# Editing a nanobody against a cupin domain protein

The target is a cupin domain-containing protein from Bacteroidota, and the sequence used here may be a single domain of it.

Target sequence: MNIAKEITFNVDKPFVLPIRKTETVHIFALGLLKEQIFAKHKTQIPALLVVLQGSILFRINSEEIRLAALDTYQIPIDTEHDVTGLDEENIFMITKEKA

The binding site spans several β-strands and neighbouring loops, mixing hydrophobic side chains with charged and polar ones. The binder is a 125-residue nanobody (VHH), with three variable loops, CDR1 to CDR3, on a conserved framework.

Starting design: QVQLQESGGGLVQAGGSLRLSCAASGRTEDIFAMGWFRQAPGKEREFVATINFSFNVTYYTDSVKGRFTISRDNAKNTVYLQMNSLKPDDTAVYYCAARVRIEDPDYPGGGEIYWGQGTQVTVSS

Predicted complex (target, then binder):
């Protein structure tokens, strides 16, 4: 599977590409157009964010962090965050793992 | 469901100003962003400006930076687009958009977009 070939960018909503889900692991990729938002949320499972293409604005705890391709960020549990696409077409991957 | 009502379009001379308004009604509690897109004849709809309600942050397409200002009435789900120093290239139908949260336990940050009917802005030289 090639993630970039499987993602269809659409103005209507972020594109979610499931990759793997087990009892302990949940991996998916997201496609965001410029200015598209993966809305504010939090989770009880620690997550690793990896940018695969383009760049994103990651907001957490009133801070803004620009992440470009191959940047990573470890998202803590129970902490509100959102993501905004900055380039024309952006892809990032989320890995959630239960302890 | 969300309904959007635009107003404030019209004919204006180059260098002039217009203010667009968009009022949201229906299930507005799930709106997390609102914004404006535009479509000129023979062109695809393009992004103009957005405001993210969660962090109250604004974004603009490059061609309108410094001339257009998006703002929000905090007491209501109404957004405004103040358009100053208008140019003939700004001529388009302007669409209000609202991004509404989708409930999904596996992908909690998802949303979908709702569109207004559009309001015509015409800038004469």
């Amino acid at each position: 599977m090639n993630i970039a070939k499987e993602i269809t960018f659409n103005v209507d909503k972020p594109f979610v590409l499931p990759i793997r889900k087990t009892e302990t692991v949940h991996i998916f990729a997201l496609g965001l157009l410029k200015e598209q938002i993966f809305a504010k949320h939090k989770t009880q499972i620690p997550a690793l964010l990896v940018v695969l293409q383009g760049s994103i604005l990651f907001r957490i705890n009133s801070e803004e962090i620009r992440l470009a391709a191959l940047d990573t960020y470890q998202i803590p549990i129970d902490t509100e965050h959102d993501v905004t696409g900055l380039d024309e077409e952006n892809i990032f991957m989320i890995t959630k793992e239960k302890a | 469901q969300v309904q959007l009502q635009e107003s404030g379009g019209g004919l204006v001379q180059a260098g002039g100003s217009l203010r667009l308004s968009c009022a949201a009604s229906g299930r507005t509690e799930d709106i997390f962003a609102m914004g404006w897109f535009r479509q000129a004849p023979g062109k695809e709809r393009e992004f103009v400006a957005t405001i993210n309600f969660s962090f109250n942050v604004t974004y603009y397409t490059d061609s309108v930076k410094g001339r257009f200002t998006i703002s929000r009435d905090n007491a209501k789900n109404t957004v405004y687009l103040q358009m100053n120093s208008l140019k003939p290239d700004d001529t388009a139908v302007y669409y209000c958009a609202a991004r509404v949260r989708i409930e999904d336990p596996d992908y909690p940050g998802g949303g979908e977009i709702y569109w207004g009917q559009g309001t015509q802005v015409t800038v004469s030289s």

Residues are numbered sequentially along each chain, without an antibody numbering scheme. All structures and binding effects here come from computer modelling, not measurement. Every edit is to the binder, and each variant is built on and compared with the running best, initially the starting design.

## 1. F55→W

After F55→W in CDR2, is the binder predicted to hold the target more or less avidly?

Result: More avidly, the model suggests. Binder F55 lies against target K40, R59 and D82. Tryptophan keeps these neighbours and also reaches target S62 and H81. Aromatic rings can rest on the hydrocarbon stems of lysine and arginine, and the larger ring may cover this patch better in this design. The edit is carried forward.

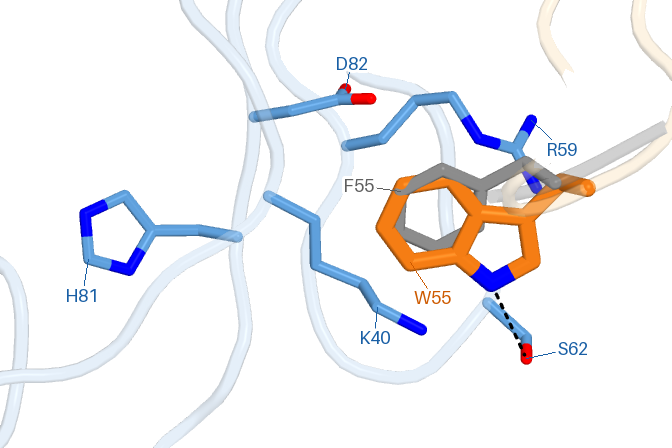
F55→W beside target K40, R59, S62, H81 and D82, with the old side chain gray, the new one orange and target residues blue. Throughout, dashed lines are the polar contacts of just the one model drawn; the description keeps to bonds found in a majority of the models.

## 2. R99→Y

Is the version with R99→Y in CDR3 expected to be a better binder than the running best?

Result: Yes, it is the better predicted binder. The arginine hydrogen-bonds to the backbone of target V11. Tyrosine bonds to the backbone of target E35 instead and leans on target I37, so it probably benefits from combining a polar tip with a hydrophobic ring.

The surroundings shift too. Binder F37 and W115 leave target V11, and binder N52 leaves target I37. Binder S54 gains a backbone hydrogen bond with target K40, while binder E112 and I113 meet target K13 and Q36, respectively. The edit is kept.

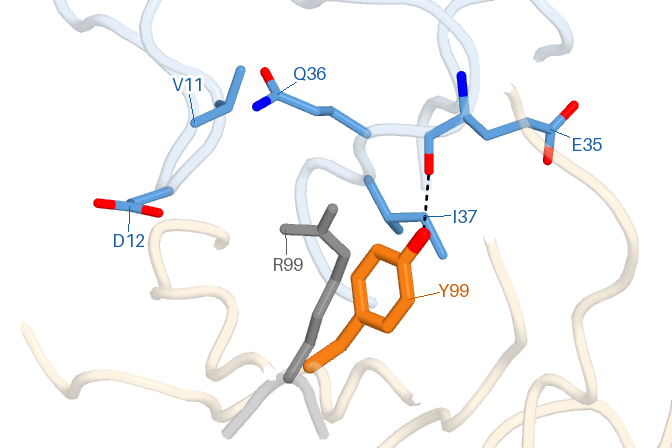
R99→Y with target V11, D12, E35, Q36 and I37.

## 3. S54→D + G110→L

For predicted binding, is S54→D + G110→L, in CDR2 and CDR3, an upgrade or a downgrade?

Result: A predicted upgrade. Aspartate keeps the serine's contact and backbone hydrogen bond with target K40, and places a negative charge near that lysine. Binder G110 only grazes target F38, whereas leucine rests against target V16. Elsewhere, binder N52 loses its hydrogen bond to target D82, and binder D106 and E112 part from target H26 and K13.

The new hydrophobic contact is a plausible benefit, but neither edit is tested alone. Both join the running best.

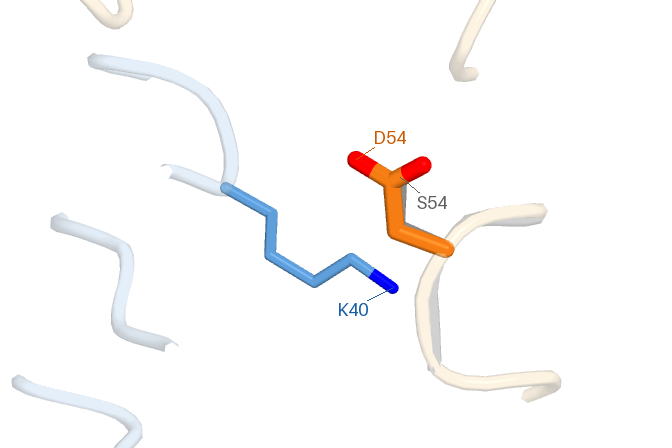
S54→D next to target K40.

## 4. Y107→N

Would Y107→N in CDR3 make a stronger or a weaker candidate in the model?

Result: Weaker, by prediction. Binder Y107 sits against target V16, H26 and F28. Asparagine keeps V16 and touches target F38, but loses H26 and F28. Binder R101 gains a hydrogen bond to the backbone of target K40, and binder D106 returns to target H26, evidently without making up the loss. A small polar amide seems a poor substitute for a ring on this hydrophobic and aromatic surface. Y107 stays.

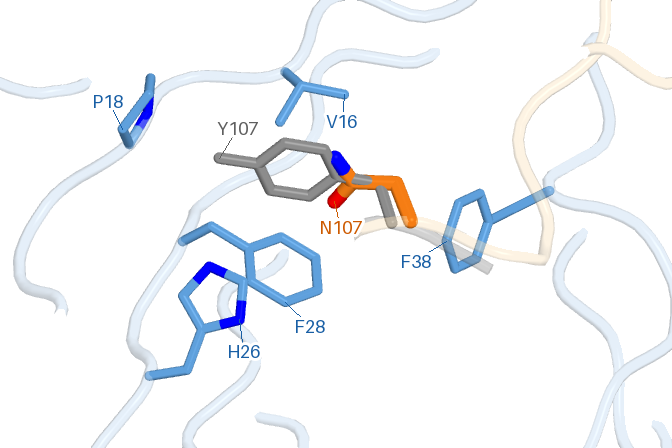
Y107→N among target V16, P18, H26, F28 and F38.

## 5. I113→Y

Does I113→Y in CDR3 strengthen predicted binding?

Result: No, computed binding gets weaker. Both residues touch target D12 and form a backbone-to-backbone hydrogen bond with it. Tyrosine adds contact with target Q36 and a hydrogen bond to the backbone of target I37, while binder N52 regains its bond to target D82. These gains do not explain the decline, though the bulky ring might be awkward to accommodate. The edit is dropped.

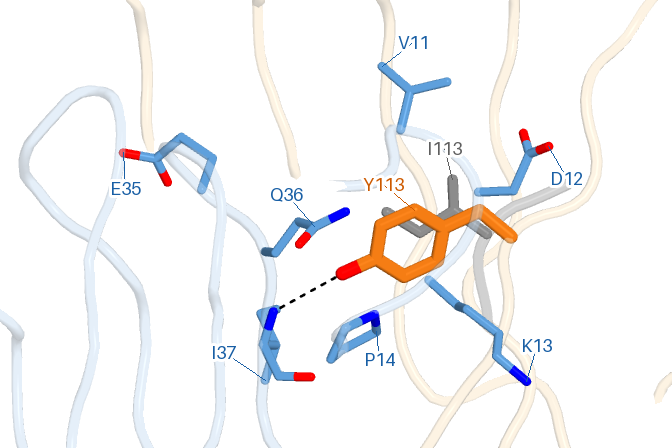
I113→Y near target D12, Q36 and I37.

## 6. I113→D

Is the I113→D variant modelled as a stronger binder than the running best?

Result: No, the predictions are about equivalent. Aspartate preserves the contact and backbone bond with target D12 and adds a hydrogen bond to target Q36. In the framework, binder F37 meets target E35, and binder W115 switches its hydrogen bond from target D12 to the backbone of target V11. Position 113 apparently need not be hydrophobic, perhaps because its bond to D12 uses the main chain. I113 stays.

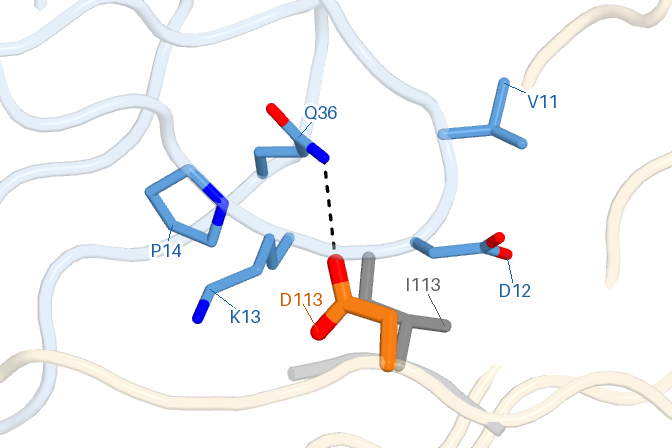
I113→D near target V11, D12 and Q36.

## 7. F32→W + P108→N

After F32→W + P108→N, in CDR1 and CDR3, is binding expected to be more or less avid?

Result: Far less avid, by prediction. In the running best, binder F32 lies against target I37 and A39, and binder P108 against target H41. The variant cannot be placed reliably on the target, so its contacts are unknown. Tryptophan might crowd the interface, or losing proline might loosen the loop, but the effects cannot be separated. Neither edit is kept.

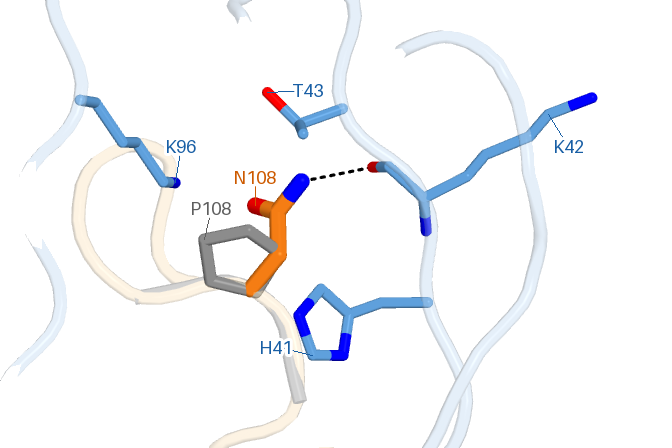
P108→N with target H41, K42, T43 and K96.

## 8. D106→L

Does the model make the version with D106→L in CDR3 a better binder than the running best?

Result: No, they are predicted to be on par. Binder D106 forms a salt bridge with target K21. Leucine gives up the charge pairing and nestles against target K21 and H26. The bridge may be worth little, as is common where water competes for the charges, or the new contact may offset its loss. D106 stays.

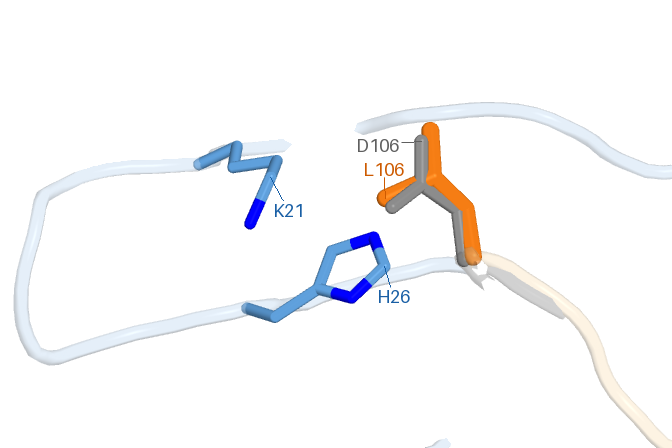
D106→L beside target K21 and H26.

## 9. D106→S + E112→G

Is D106→S + E112→G, both in CDR3, an upgrade or a downgrade for computed binding?

Result: Neither; the model sees a sideways move. Serine replaces the salt bridge to target K21 with a hydrogen bond. At binder position 112, glutamate and glycine alike only skim target D12 and K13. Since both negative charges go without evident cost, neither seems essential. The running best is unchanged.

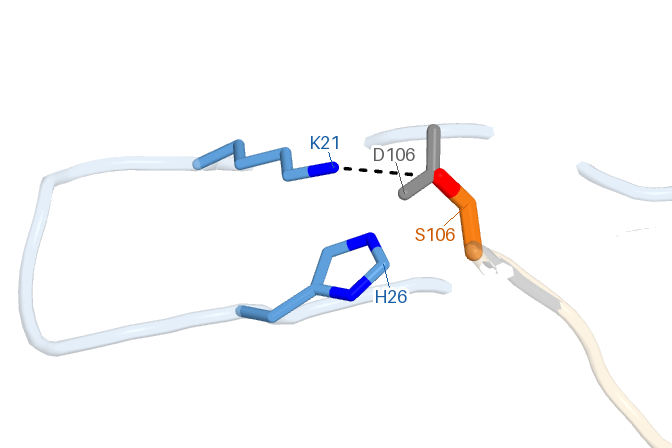
D106→S beside target K21 and H26.

## 10. G109→E

Would G109→E in CDR3 be a stronger or a weaker candidate for predicted binding?

Result: Much weaker, the model indicates. Binder G109 makes a backbone-to-backbone hydrogen bond with target A39. Glutamate keeps it, touches target F38 and H41, and forms a salt bridge with target K96. Binder E112 also meets target K13.

The added contacts do not account for so large a drop. Glycine may allow a backbone shape or close approach that glutamate strains, or partly burying a charge may cost more than the bridge repays. G109 stays.

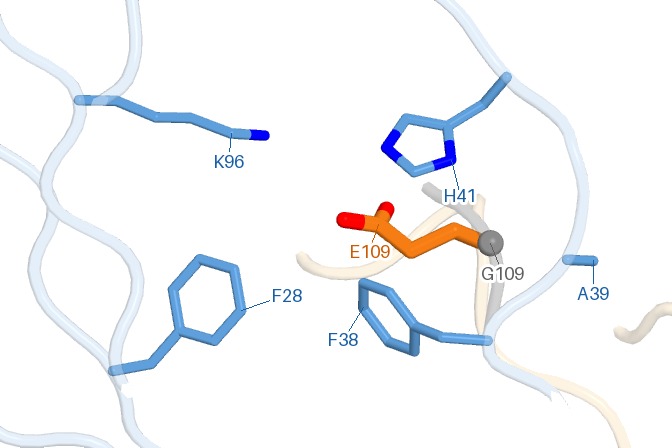
G109→E among target F28, F38, A39, H41 and K96.

## 11. W55→F

Does W55→F, restoring the original CDR2 residue, strengthen modelled binding?

Result: No, predicted binding stays about the same. In the running best, binder W55 touches target K40, R59, N61, E80, H81 and D82, and hydrogen-bonds to D82. Phenylalanine loses that bond and the contacts with N61 and E80. Binder N52 picks up a bond to target D82, while binder D54 loses its backbone bond with target K40.

Tryptophan's earlier advantage thus seems to depend on the rest of the design, and either ring serves here. W55 stays.

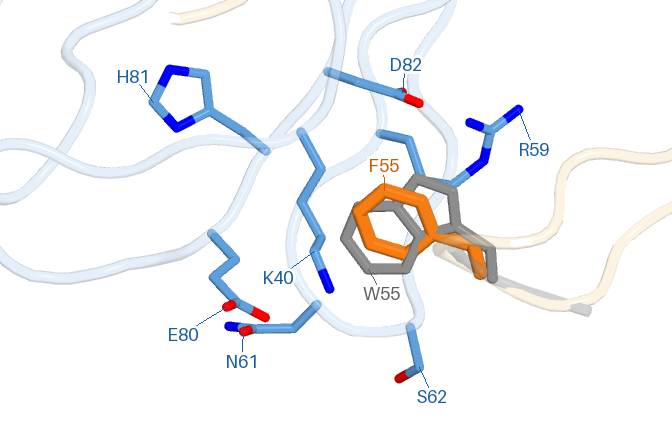
W55→F with target K40, R59, N61, E80, H81 and D82.

## 12. Y59→W + E112→D

Is Y59→W + E112→D, in CDR2 and CDR3, predicted to bind more strongly than the running best?

Result: No, it is computed as roughly equivalent. Binder Y59 lies against target L57, R59 and E64, hydrogen-bonding to the last two. Tryptophan trades all this for a hydrogen bond to target E35. Aspartate at binder position 112 stays as peripheral to target D12 and K13 as glutamate. The tyrosine's network appears replaceable, though the contacts do not show why. Neither edit is kept.

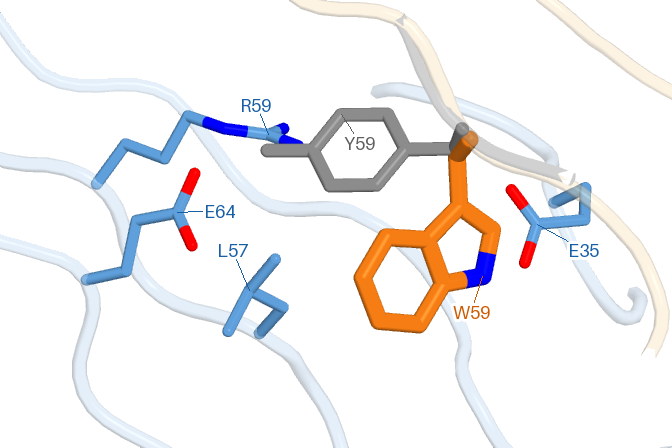
Y59→W with target E35, L57, R59 and E64.

## 13. F32→I + Y59→R

After F32→I + Y59→R, in CDR1 and CDR2, does the modelled binder hold on more or less avidly?

Result: Apparently neither; predicted binding looks unchanged. Isoleucine keeps the phenylalanine's contacts with target I37 and A39, suggesting that a ring is optional there. The new arginine gives up the tyrosine's hydrogen bonds but still touches target L57. It forms a salt bridge with target E35, yet sits near the like charge of target R59, and these effects may cancel.

Binder R101 also bonds to the backbone of target K40, while binder D106 and L110 touch target H26 and P14. The running best stands.

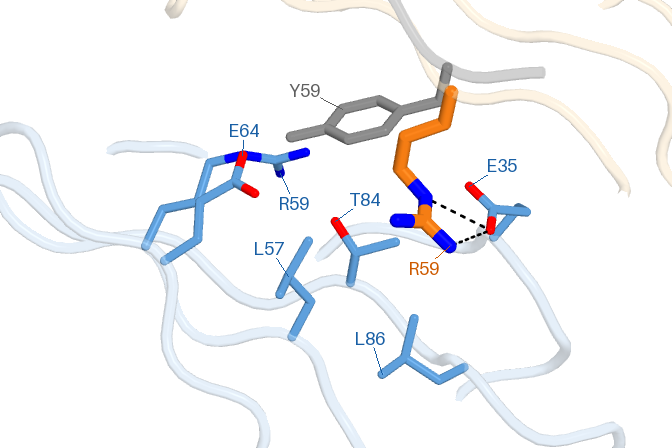
Y59→R with target E35, L57, R59 and E64.

## 14. Y99→N + Y107→S

Is the version with Y99→N + Y107→S, both in CDR3, expected to outdo the running best?

Result: No, it is a far poorer predicted binder. N99 loses the hydrogen bond to the backbone of target E35 and hardly reaches target I37. S107 touches target F38 in place of V16, H26 and F28. Binder N52 bonds to target D82 and binder D106 meets target H26, but binder D54 now lies near the like charge of target D82.

Losing both rings probably strips away important hydrophobic contact. That fits the earlier single edits at these positions, although each edit's share is unknown. Both tyrosines stay.

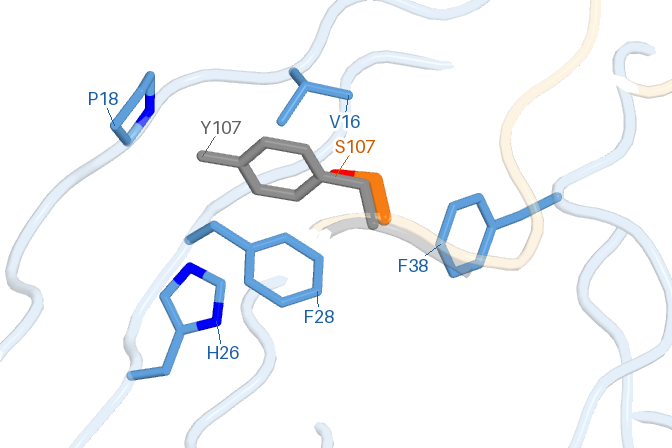
Y107→S among target V16, P18, H26, F28 and F38.

## 15. D106→A

For modelled binding, is D106→A in CDR3 an upgrade or a downgrade?

Result: Neither; it is a sideways move in the prediction. Alanine loses the salt bridge to target K21 and only brushes target K21, H26, F28 and K96. With almost nothing replacing it, the bridge seems to contribute little, which also fits the leucine and serine variants. D106 stays.

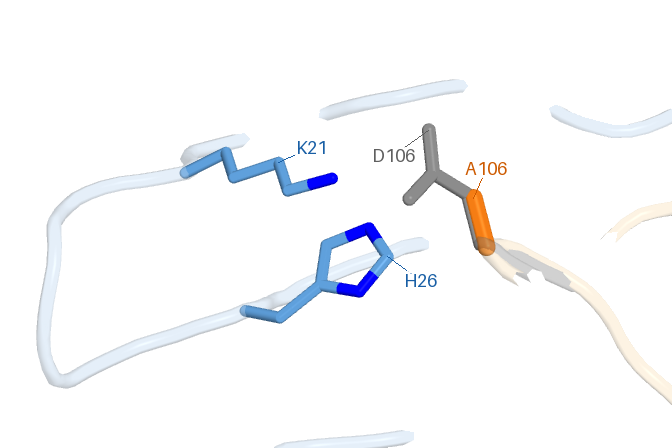
D106→A beside target K21 and H26.

## 16. Y59→E + R101→Q

Would Y59→E + R101→Q, in CDR2 and CDR3, be a stronger or a weaker candidate in the model?

Result: Far weaker, by prediction. Before the edits, binder Y59 engages target L57, R59 and E64, while binder R101 makes only glancing contact with target K40. Afterwards, the model finds no trustworthy binding arrangement. Glutamate might be repelled by target E35 and E64, or R101 might support the shape of CDR3, but neither edit can be singled out. Both are dropped.

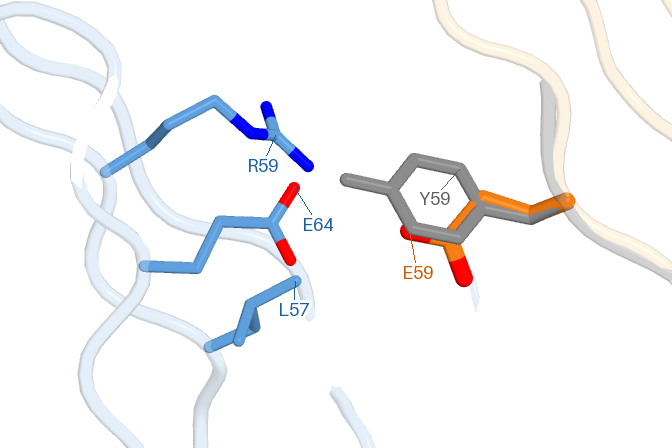
Y59→E laid onto the earlier design's pose, with target L57, R59 and E64.

## The final design and what the target favors

The best design overall is variant 3, carrying S54→D + F55→W + R99→Y + G110→L. It is predicted to bind far better than the starting design, and its interface is modelled with confidence.

Final sequence: QVQLQESGGGLVQAGGSLRLSCAASGRTEDIFAMGWFRQAPGKEREFVATINFDWNVTYYTDSVKGRFTISRDNAKNTVYLQMNSLKPDDTAVYYCAAYVRIEDPDYPGLGEIYWGQGTQVTVSS

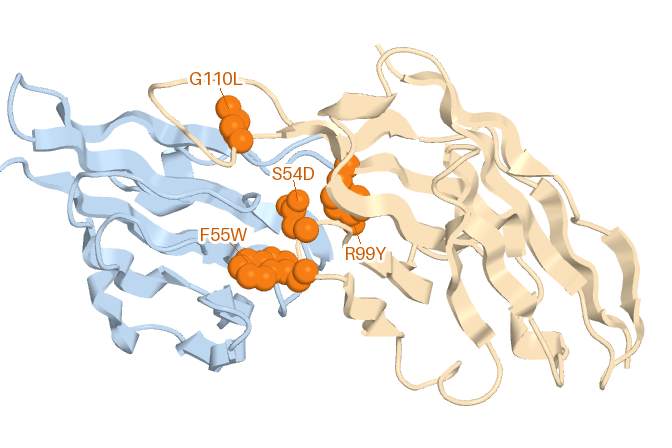
The whole final complex, with the target pale blue, the binder pale orange and the side chains that differ from the start as orange spheres.

The predictions favor aromatic side chains at three binder positions: tyrosine at 107 against target V16, H26 and F28, tyrosine at 99 beside target E35 and I37, and tryptophan or phenylalanine at 55 among target K40, R59 and D82. They also favor binder D54 and L110 as a pair, at target K40 and V16. Binder G109 and I113 supply backbone bonds to target A39 and D12, with glycine preferred at 109 and isoleucine or aspartate acceptable at 113.

Binder positions 106 and 112 look tolerant. Within paired edits, position 32 accepts another hydrophobic residue, isoleucine, and position 59 accepts tryptophan or arginine.

The predictions argue against small polar replacements for binder Y107, glutamate at 109, tyrosine at 113, and the pairs F32→W + P108→N, Y99→N + Y107→S and Y59→E + R101→Q. Overall, they favor well-placed rings and undisturbed backbone pairing over extra salt bridges.